User: The target is a bacterial PspA/IM30 family protein: MSDLDKMRKKVRKLQLRAAIAKMALQDLVEGLPGKWADIQEVAEKTQAVNAELDVAKRELASMKNLG
The starting nanobody, numbered sequentially along its chain, is: QVQLVETGGGLVQPGGSLRLSCTASGFTFRKNDMYWVRQAPGKGLEWLSEIWYDGDDTSYADSVKGRFTISRDNAKNTLYLQMNSLQPDDTAVYFCAKLIGQDLDADQVSLYWGQGTQVTVSS

Folding the sequences together gives this model.
């Protein structure tokens, strides 16, 4: 498997995890105010996965430009 | 049309084991990465595990690592989840899933999943 293909796989895996985190965040919003205590944890998880996704997308774009 | 049908759920005591199956149709199963996710009562969807299309690479969420094992049989179009050392907080509906579409630039990623299978861990 090429380095480009490995990075595409990484981006796809992170896209799935980010979609799951988004769904959890949407569920939290629909459960407010009752679920107010979960806000920080859900937000931190959502931010972390999207930050990883952003880094991976930038690396993939860099690899395409060098090729 | 894409279909994913999960089976193998049920009631089990803490410490018990279950093996879930997911039969796939309507797409080229052997070319698709596959995923297990779950949704506990009153909670959001949680990613659990993923397996590469050829079975060569697997990953697990920390909450299930060491207890759950994902596998696939591409000849039977079937995805599996072996669940050991089950605890009450593993109680959930379990889904197998795949991504819809291959657009890496999209703002949204859509999942396809089946009806799910209920797993209940209780004394």
């Amino acid at each position: 498997m090429s380095d480009l293909d490995k990075m595409r796989k990484k981006v796809r895996k992170l896209q799935l995890r980010a979609a799951i985190a988004k769904m959890a965040l949407q569920d939290l919003v629909e459960g407010l105010p009752g679920k107010w205590a979960d806000i920080q944890e859900v937000a931190e998880k959502t931010q972390a996965v999207n930050a990883e996704l952003d880094v991976a997308k930038r690396e993939l774009a860099s690899m395409k430009n060098l090729g | 049309q894409v279909q994913l049908v999960e089976t193998g759920g049920g009631l089990v005591q803490p410490g018990g084991s279950l093996r879930l199956s997911c039969t796939a149709s309507g797409f080229t199963f052997r070319k698709n990465d596959m995923y297990w996710v779950r949704q506990a009562p009153g909670k959001g969807l949680e990613w659990l595990s993923e397996i590469w299309y050829d079975g060569d690479d697997t990953s697990y969420a920390d909450s299930v690592k060491g207890r759950f094992t994902i596998s696939r049989d591409n000849a039977k179009n079937t995805l599996y989840l072996q669940m050991n050392s089950l605890q009450p907080d593993d109680t959930a509906v379990y889904f197998c899933a795949k991504l819809i579409g291959q657009d890496l630039d999209a703002d949204q990623v859509s999942l396809y999943w089946g009806q799910g299978t209920q797993v209940t861990v209780s004394s």

Reply: All structures and binding changes described here are computed predictions, not measurements.

User: What does p.Glu50Asp + p.Asp57Thr do in the binder's CDR2?

Reply: Glu50 forms salt bridges with target Lys13 and Arg17, and Asp57 also pairs with Lys13. Predicted binding is about unchanged, so the starting design remains the parent sequence. Asp50 still rests against Lys13, but the salt bridges disappear, suggesting they contribute little here.

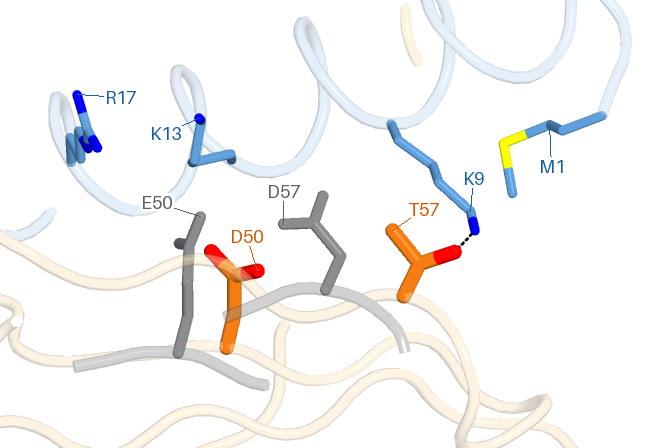
p.Glu50Asp + p.Asp57Thr near target Lys13 and Arg17, with old side chains gray, new ones orange and target residues blue. Here and below, any dashes link polar atoms that lie close in one sampled model; the text goes by what most predictions agree on, which may be fewer bonds.

User: What about p.Tyr35Phe in CDR1?

Reply: Tyr35 lies against target Leu16. The variant ranks about the same and is not kept. Phe35 reaches target Leu16 and Ile20, while elsewhere a backbone hydrogen bond to target Lys57 appears and one to Lys35 disappears. The hydroxyl seems dispensable on this hydrophobic patch.

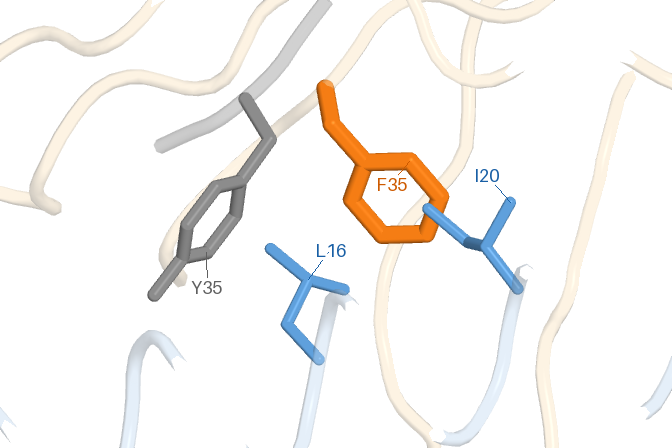
p.Tyr35Phe beside target Leu16 and Ile20.

User: And p.Gly101Asp + p.Gln102Asp in CDR3?

Reply: Gly101 has no stable contact, and Gln102 hydrogen-bonds to target Arg12. The pair ranks better and becomes the parent sequence. Asp101 only grazes Arg12, Asp102 makes no lasting contact, and binder Leu104 loses its backbone hydrogen bond to target Gln15. The contacts do not explain the gain, though added negative charge may suit this basic helix.

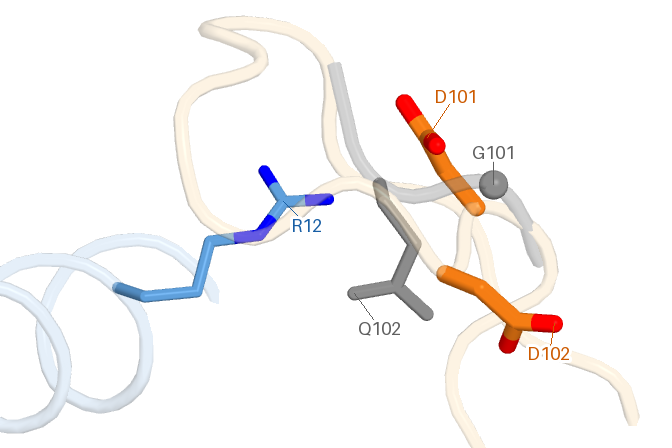
p.Gly101Asp + p.Gln102Asp near target Arg12, with the old binder overlaid on the new pose.

User: How does p.Asp33Glu + p.Tyr53Thr + p.Asp101Asn + p.Val109Pro fare?

Reply: Asp33 in CDR1 pairs with target Lys9 and leans on Lys13. Tyr53 brushes target Met1 and Lys9, Asp101 grazes Arg12, and Val109 sits against Gln15. This is a predicted loss, and the parent sequence stays. No reliable binding pose emerges. Proline might distort CDR3, but no mutation can be singled out.

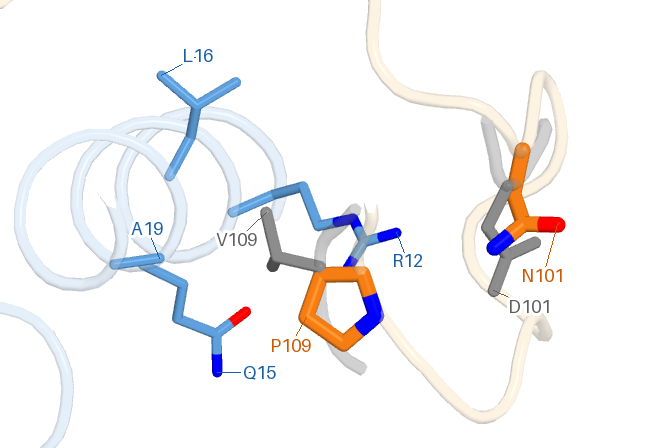
p.Val109Pro and p.Asp101Asn overlaid on the earlier pose, near target Arg12, Gln15, Leu16 and Ala19.

User: What happens with p.Asp105Glu + p.Gln108Asp in CDR3?

Reply: Asp105 lightly touches target Arg8, and Gln108 has a backbone hydrogen bond with Arg12. The variant ranks worse and is dropped. Glu105 and Asp108 pair with target Lys64 and Lys22, respectively, and the binder shifts, losing links to target Lys9, Lys35 and Asp38. The new contacts apparently do not compensate for those given up.

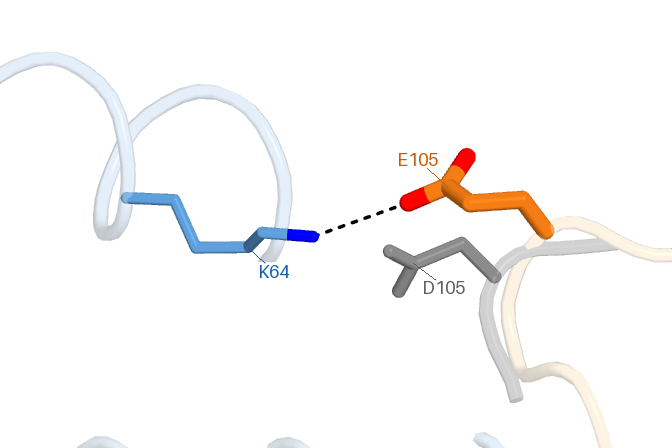
p.Asp105Glu near target Lys64, with the old binder overlaid on the new pose.

User: What of p.Trp52Tyr + p.Tyr53Gln + p.Asp101Gln + p.Gln108Tyr?

Reply: In CDR2, Trp52 covers target Met1, Lys9 and Lys13, with Tyr53 brushing Met1 and Lys9. Asp101 grazes target Arg12, with which Gln108 has its backbone hydrogen bond. The calculation disfavors the set, so it is not kept. Tyr52 retains only Lys9, the new glutamines have no stable contacts, and Tyr108 just reaches target Lys22. Losing the Arg12 bond or a negative charge may matter, despite new CDR3 contacts elsewhere.

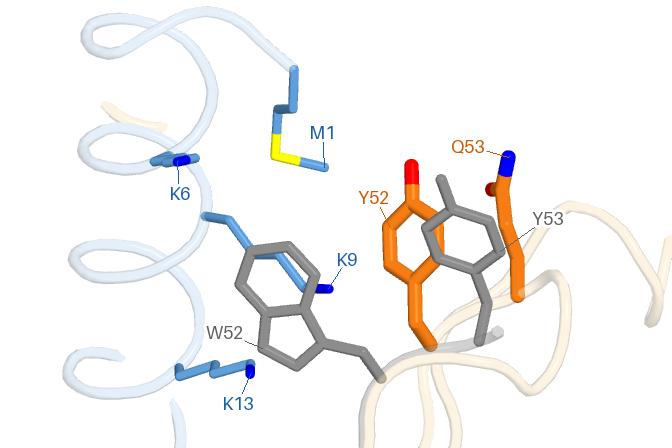
p.Trp52Tyr and p.Tyr53Gln near target Met1, Lys6, Lys9 and Lys13.

User: And p.Ala106His + p.Asp107Gly?

Reply: Within CDR3, Ala106 makes a backbone hydrogen bond to target Arg12, and Asp107 skims Gln15. Predicted binding is reduced, leaving the parent sequence in place. The variant has no dependable pose, so crowding by histidine or loosening by glycine is only a guess.

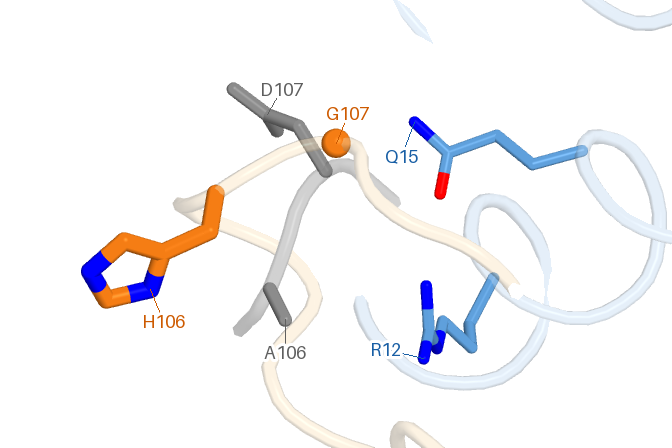
p.Ala106His + p.Asp107Gly overlaid on the earlier pose, near target Arg12 and Gln15.

User: How about p.Tyr35Arg + p.Asp103Gly + p.Ala106Asp + p.Leu111Tyr?

Reply: Tyr35 and Leu111 both contact target Leu16, and Leu111 also meets Ile20. Asp103 brushes target Arg12, where Ala106 makes its backbone bond. The variant ranks far worse and is discarded. It cannot be placed with confidence. Putting arginine against a hydrophobic patch on a positively charged helix is one plausible cause.

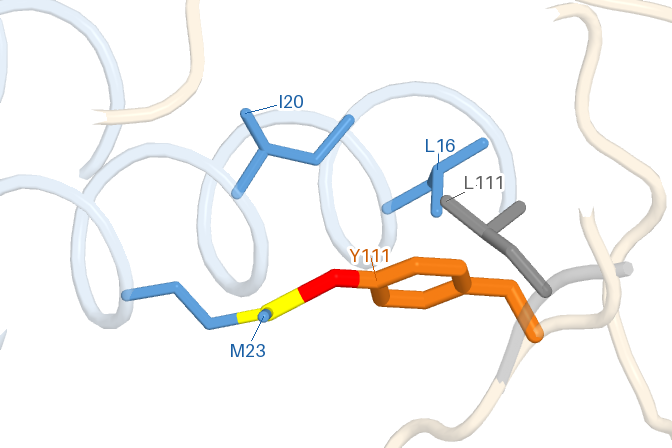
p.Leu111Tyr near target Leu16, Ile20 and Met23.

User: What does p.Trp52Asp do?

Reply: Trp52 lies across target Met1, Lys9 and Lys13. Predicted binding is improved, and Asp52 joins the parent sequence. It forms salt bridges with Lys9 and Lys13. Since this mutation stands alone, the gain belongs to it, probably because these lysines are better matched by a carboxylate than by an aromatic ring.

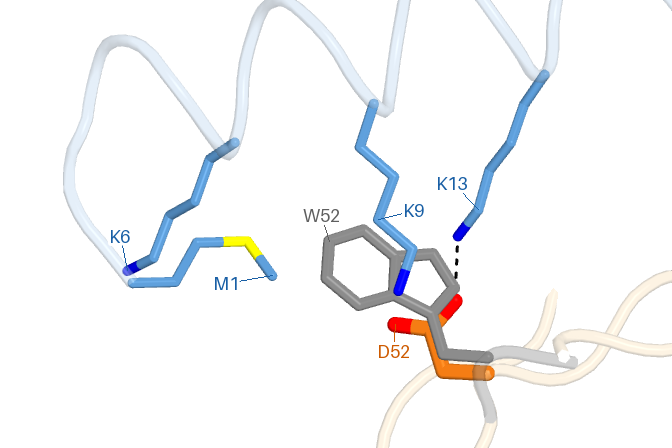
p.Trp52Asp among target Met1, Lys6, Lys9 and Lys13.

User: And p.Gln108Ser?

Reply: In the current parent sequence, Gln108 has no persistent contact. The ranking is about level, and the mutation is not adopted. Ser108 grazes target Arg12 and binder Leu111 picks up target Ile20, apparently too little to matter.

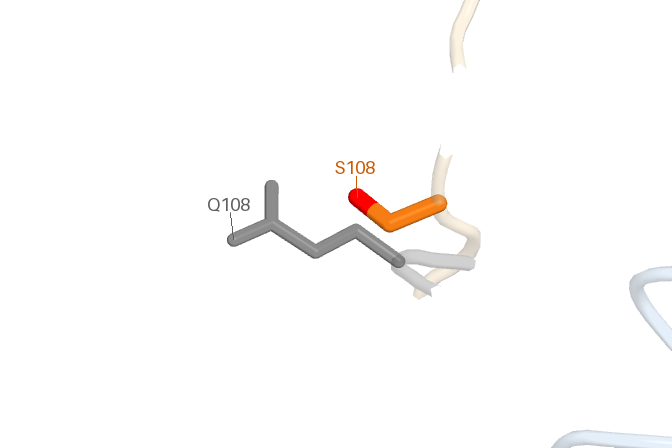
p.Gln108Ser, with no target residue close enough to be drawn.

User: What about p.Val109Phe?

Reply: Val109 in CDR3 nestles among target Gln15, Leu16 and Ala19. The result is a predicted loss, so valine stays. Phe109 keeps only Ala19, suggesting that the ring is too large for the spot valine fills.

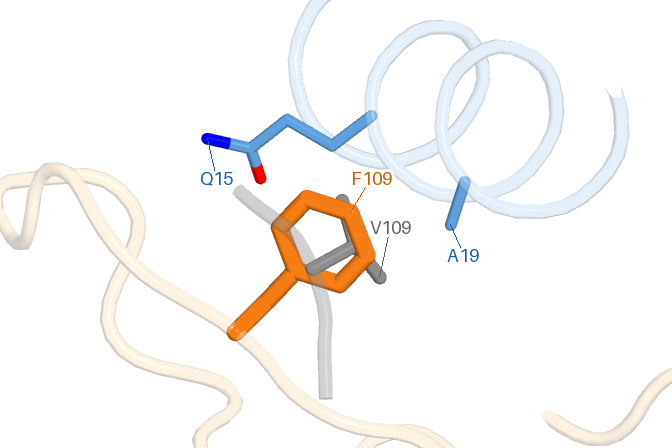
p.Val109Phe near target Gln15 and Ala19, with the old binder overlaid on the new pose.

User: How does p.Asp33Trp compare?

Reply: Asp33 forms a salt bridge with target Lys9. The calculation strongly disfavors the mutation, and aspartate is retained. Trp33 lies against target Arg12 and Lys13, but the Lys9 bridge goes, as do binder Asp52's bridge to Lys13 and the framework's links to target Lys35 and Asp38. Lost charge and added bulk probably both disturb the interface.

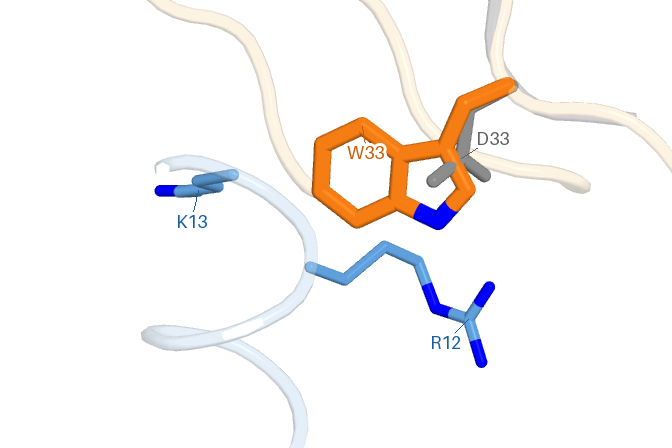
p.Asp33Trp near target Arg12 and Lys13, with the old binder overlaid on the new pose.

User: What comes of p.Arg30Ser + p.Leu104Pro + p.Ser110Asp + p.Leu111Ala?

Reply: Arg30 and Ser110 have no stable contacts, Leu104 skims target Arg8 and Arg12, and Leu111 rests on Leu16. The variant ranks worse and is set aside. Pro104 meets target Arg8, Val11 and Leu60, Asp110 pairs with Lys22, and Ala111 scarcely reaches Leu16. The pose shifts, breaking links to target Lys9, Lys35 and Asp38. A smaller hydrophobic anchor or the pull toward Lys22 could be responsible.

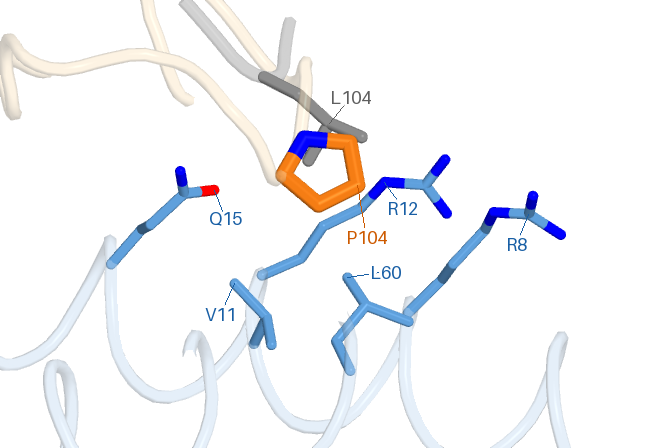
p.Leu104Pro near target Arg8, Val11, Arg12, Gln15 and Leu60.

User: And p.Asp105Glu + p.Leu111Ala?

Reply: Asp105 currently has no lasting contact, while Leu111 rests on target Leu16. Predicted binding is reduced, and neither mutation is kept. Glu105 pairs with target Lys64, but Ala111 hardly reaches Leu16. Lost hydrophobic packing is a reasonable explanation, although each mutation also appears in an earlier disfavored variant and neither is tested alone.

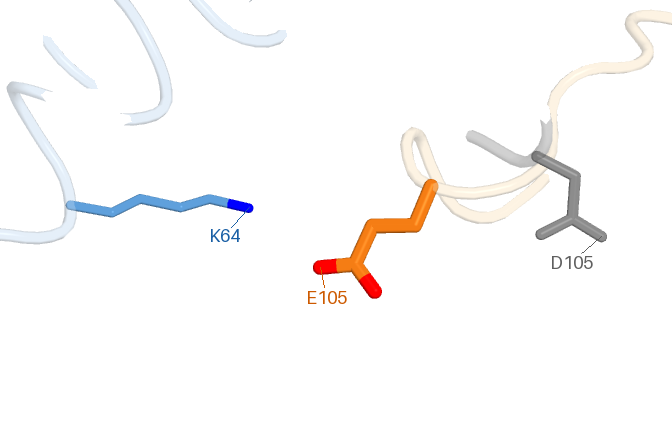
p.Asp105Glu near target Lys64, with the old binder overlaid on the new pose.

User: What does p.Asp107Glu change?

Reply: Asp107 has no steady partner in this parent sequence. Predicted binding is essentially unchanged, so aspartate stays. The longer Glu107 forms a salt bridge with target Lys57, which may be too exposed to water to add much.

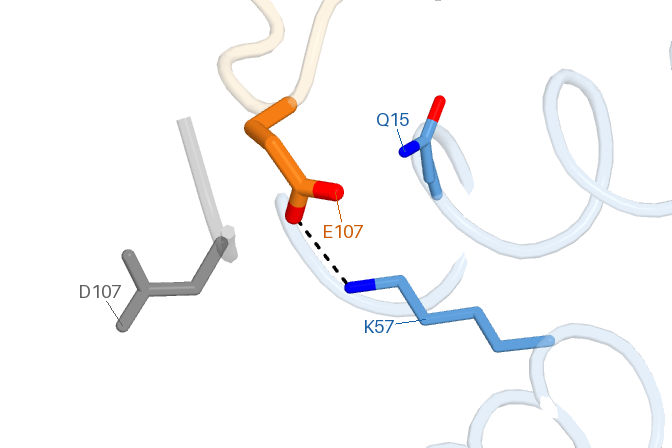
p.Asp107Glu near target Gln15 and Lys57, with the old binder overlaid on the new pose.

User: How about p.Asp101Ser + p.Leu104Pro + p.Ala106Ser + p.Gln108Ser?

Reply: Of these CDR3 residues, only Leu104 now contacts the target, lightly, at Arg8 and Arg12. The calculation favors the combination, which becomes the parent sequence. Ser101 and Ser108 make backbone hydrogen bonds to Arg12, and Ser106 brushes it. Pro104 fits against target Arg8, Val11 and Arg12, with a backbone hydrogen bond to Gln15. Small residues and a rigid proline may shape the loop around Arg12. The credit goes to the group, since Ser108 alone is neutral and Pro104 also occurs in a disfavored variant.

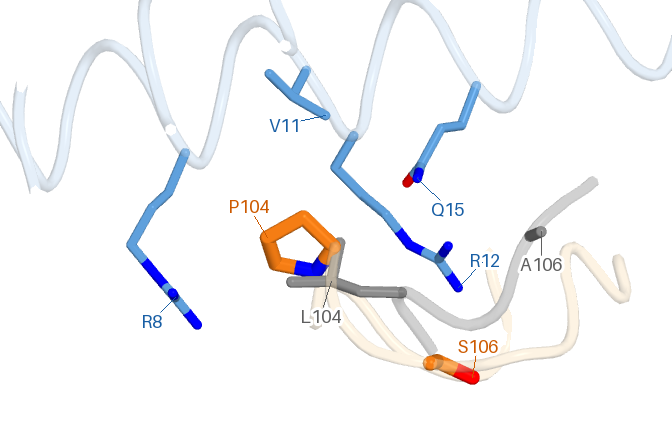
p.Leu104Pro and p.Ala106Ser near target Arg8, Val11, Arg12 and Gln15.

User: What happens with p.Tyr53Gly + p.Ser108Asp?

Reply: Tyr53 brushes target Met1 and Lys9, and Ser108 has its backbone bond to Arg12. The variant ranks about the same and is not carried forward. Gly53 loses those light contacts, while Asp108 preserves the bond. The ring seems to add little, and a backbone interaction can plausibly tolerate this side-chain swap.

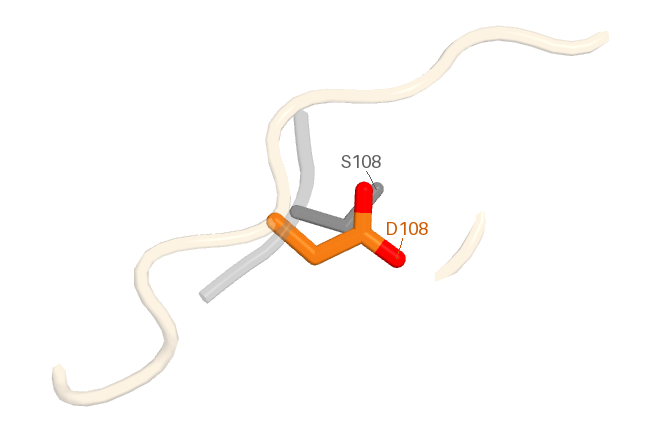
p.Ser108Asp, with no target residue close enough to be drawn.

User: And p.Glu50Trp + p.Asp52Tyr + p.Asp102Trp + p.Val109Phe?

Reply: Glu50 lies against target Lys13, Asp52 pairs with that lysine, Asp102 grazes target Arg12, and Val109 contacts Gln15, Leu16 and Ala19. The predicted loss is large, and the parent sequence stands. No trustworthy pose results. Replacing acids with aromatics probably spoils both charge matching and fit, and Phe109 is already disfavored on its own.

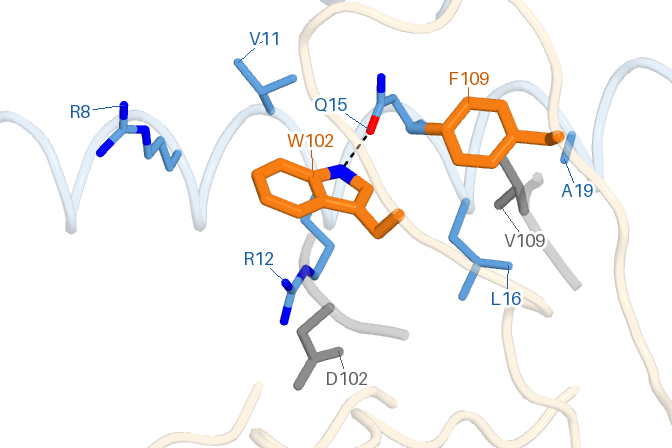
p.Val109Phe and p.Asp102Trp near target Arg8, Arg12, Gln15, Leu16 and Ala19.

User: What about p.Gly55Thr + p.Ser106Val?

Reply: Gly55 in CDR2 has no stable contact, and Ser106 lightly touches target Arg12. This is a predicted gain, and both mutations are kept. Val106 makes a backbone hydrogen bond to Arg12, Thr55 has no steady partner, and binder Asp52 regains its salt bridge with target Lys9. These branched residues may steady their loops, though their contributions cannot be separated.

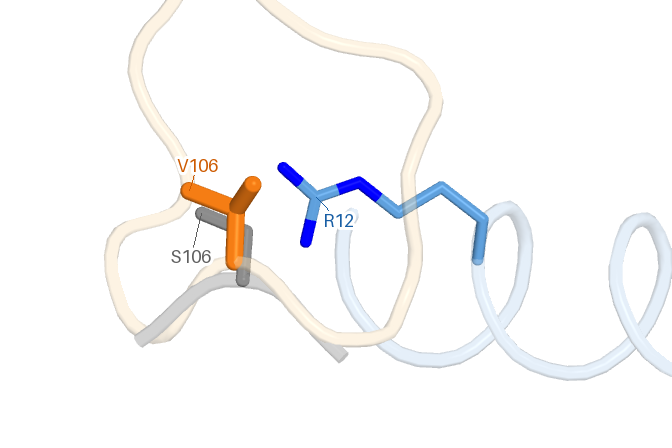
p.Ser106Val beside target Arg12.

User: Which design ranks best overall?

Reply: That variant does, ranking far better than the start, with a confidently predicted interface. It carries p.Trp52Asp + p.Gly55Thr + p.Gly101Ser + p.Gln102Asp + p.Leu104Pro + p.Ala106Val + p.Gln108Ser.

Its sequence is: QVQLVETGGGLVQPGGSLRLSCTASGFTFRKNDMYWVRQAPGKGLEWLSEIDYDTDDTSYADSVKGRFTISRDNAKNTLYLQMNSLQPDDTAVYFCAKLISDDPDVDSVSLYWGQGTQVTVSS

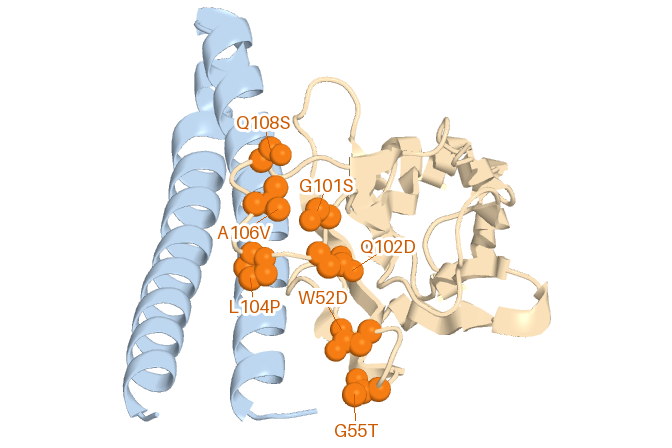
The whole final complex, with the target pale blue, the binder pale orange and side chains that differ from the start as orange spheres.

User: What does this target want from a binder?

Reply: The predictions favor short acidic side chains facing target Lys9 and Lys13, most clearly binder Asp33 and Asp52, with Asp54 also pairing with Lys9. In CDR3, they favor compact residues that let the backbone engage target Arg12, as Ser101, Val106 and Ser108 do. Binder Pro104 rests against the helix there, while Asp103 and Asp105 pair with target Arg8.

Farther along, the modelled interface is hydrophobic. Binder Tyr35, Leu99, Val109 and Leu111 surround target Leu16, and framework Val37, Leu45, Trp47 and Trp113 cover target Ile20 and Met23. Position 35 accepts tyrosine or phenylalanine, whereas position 109 prefers valine to phenylalanine.

The predictions argue against bulky aromatics at binder positions 33, 52 and 109 and, less certainly, against shrinking Leu111. Variants adding salt bridges to target Lys22, Lys57 or Lys64 bring no predicted gain, and those that shift the pose rank worse. Negative charge is favored where it reinforces the existing fit on the basic helix.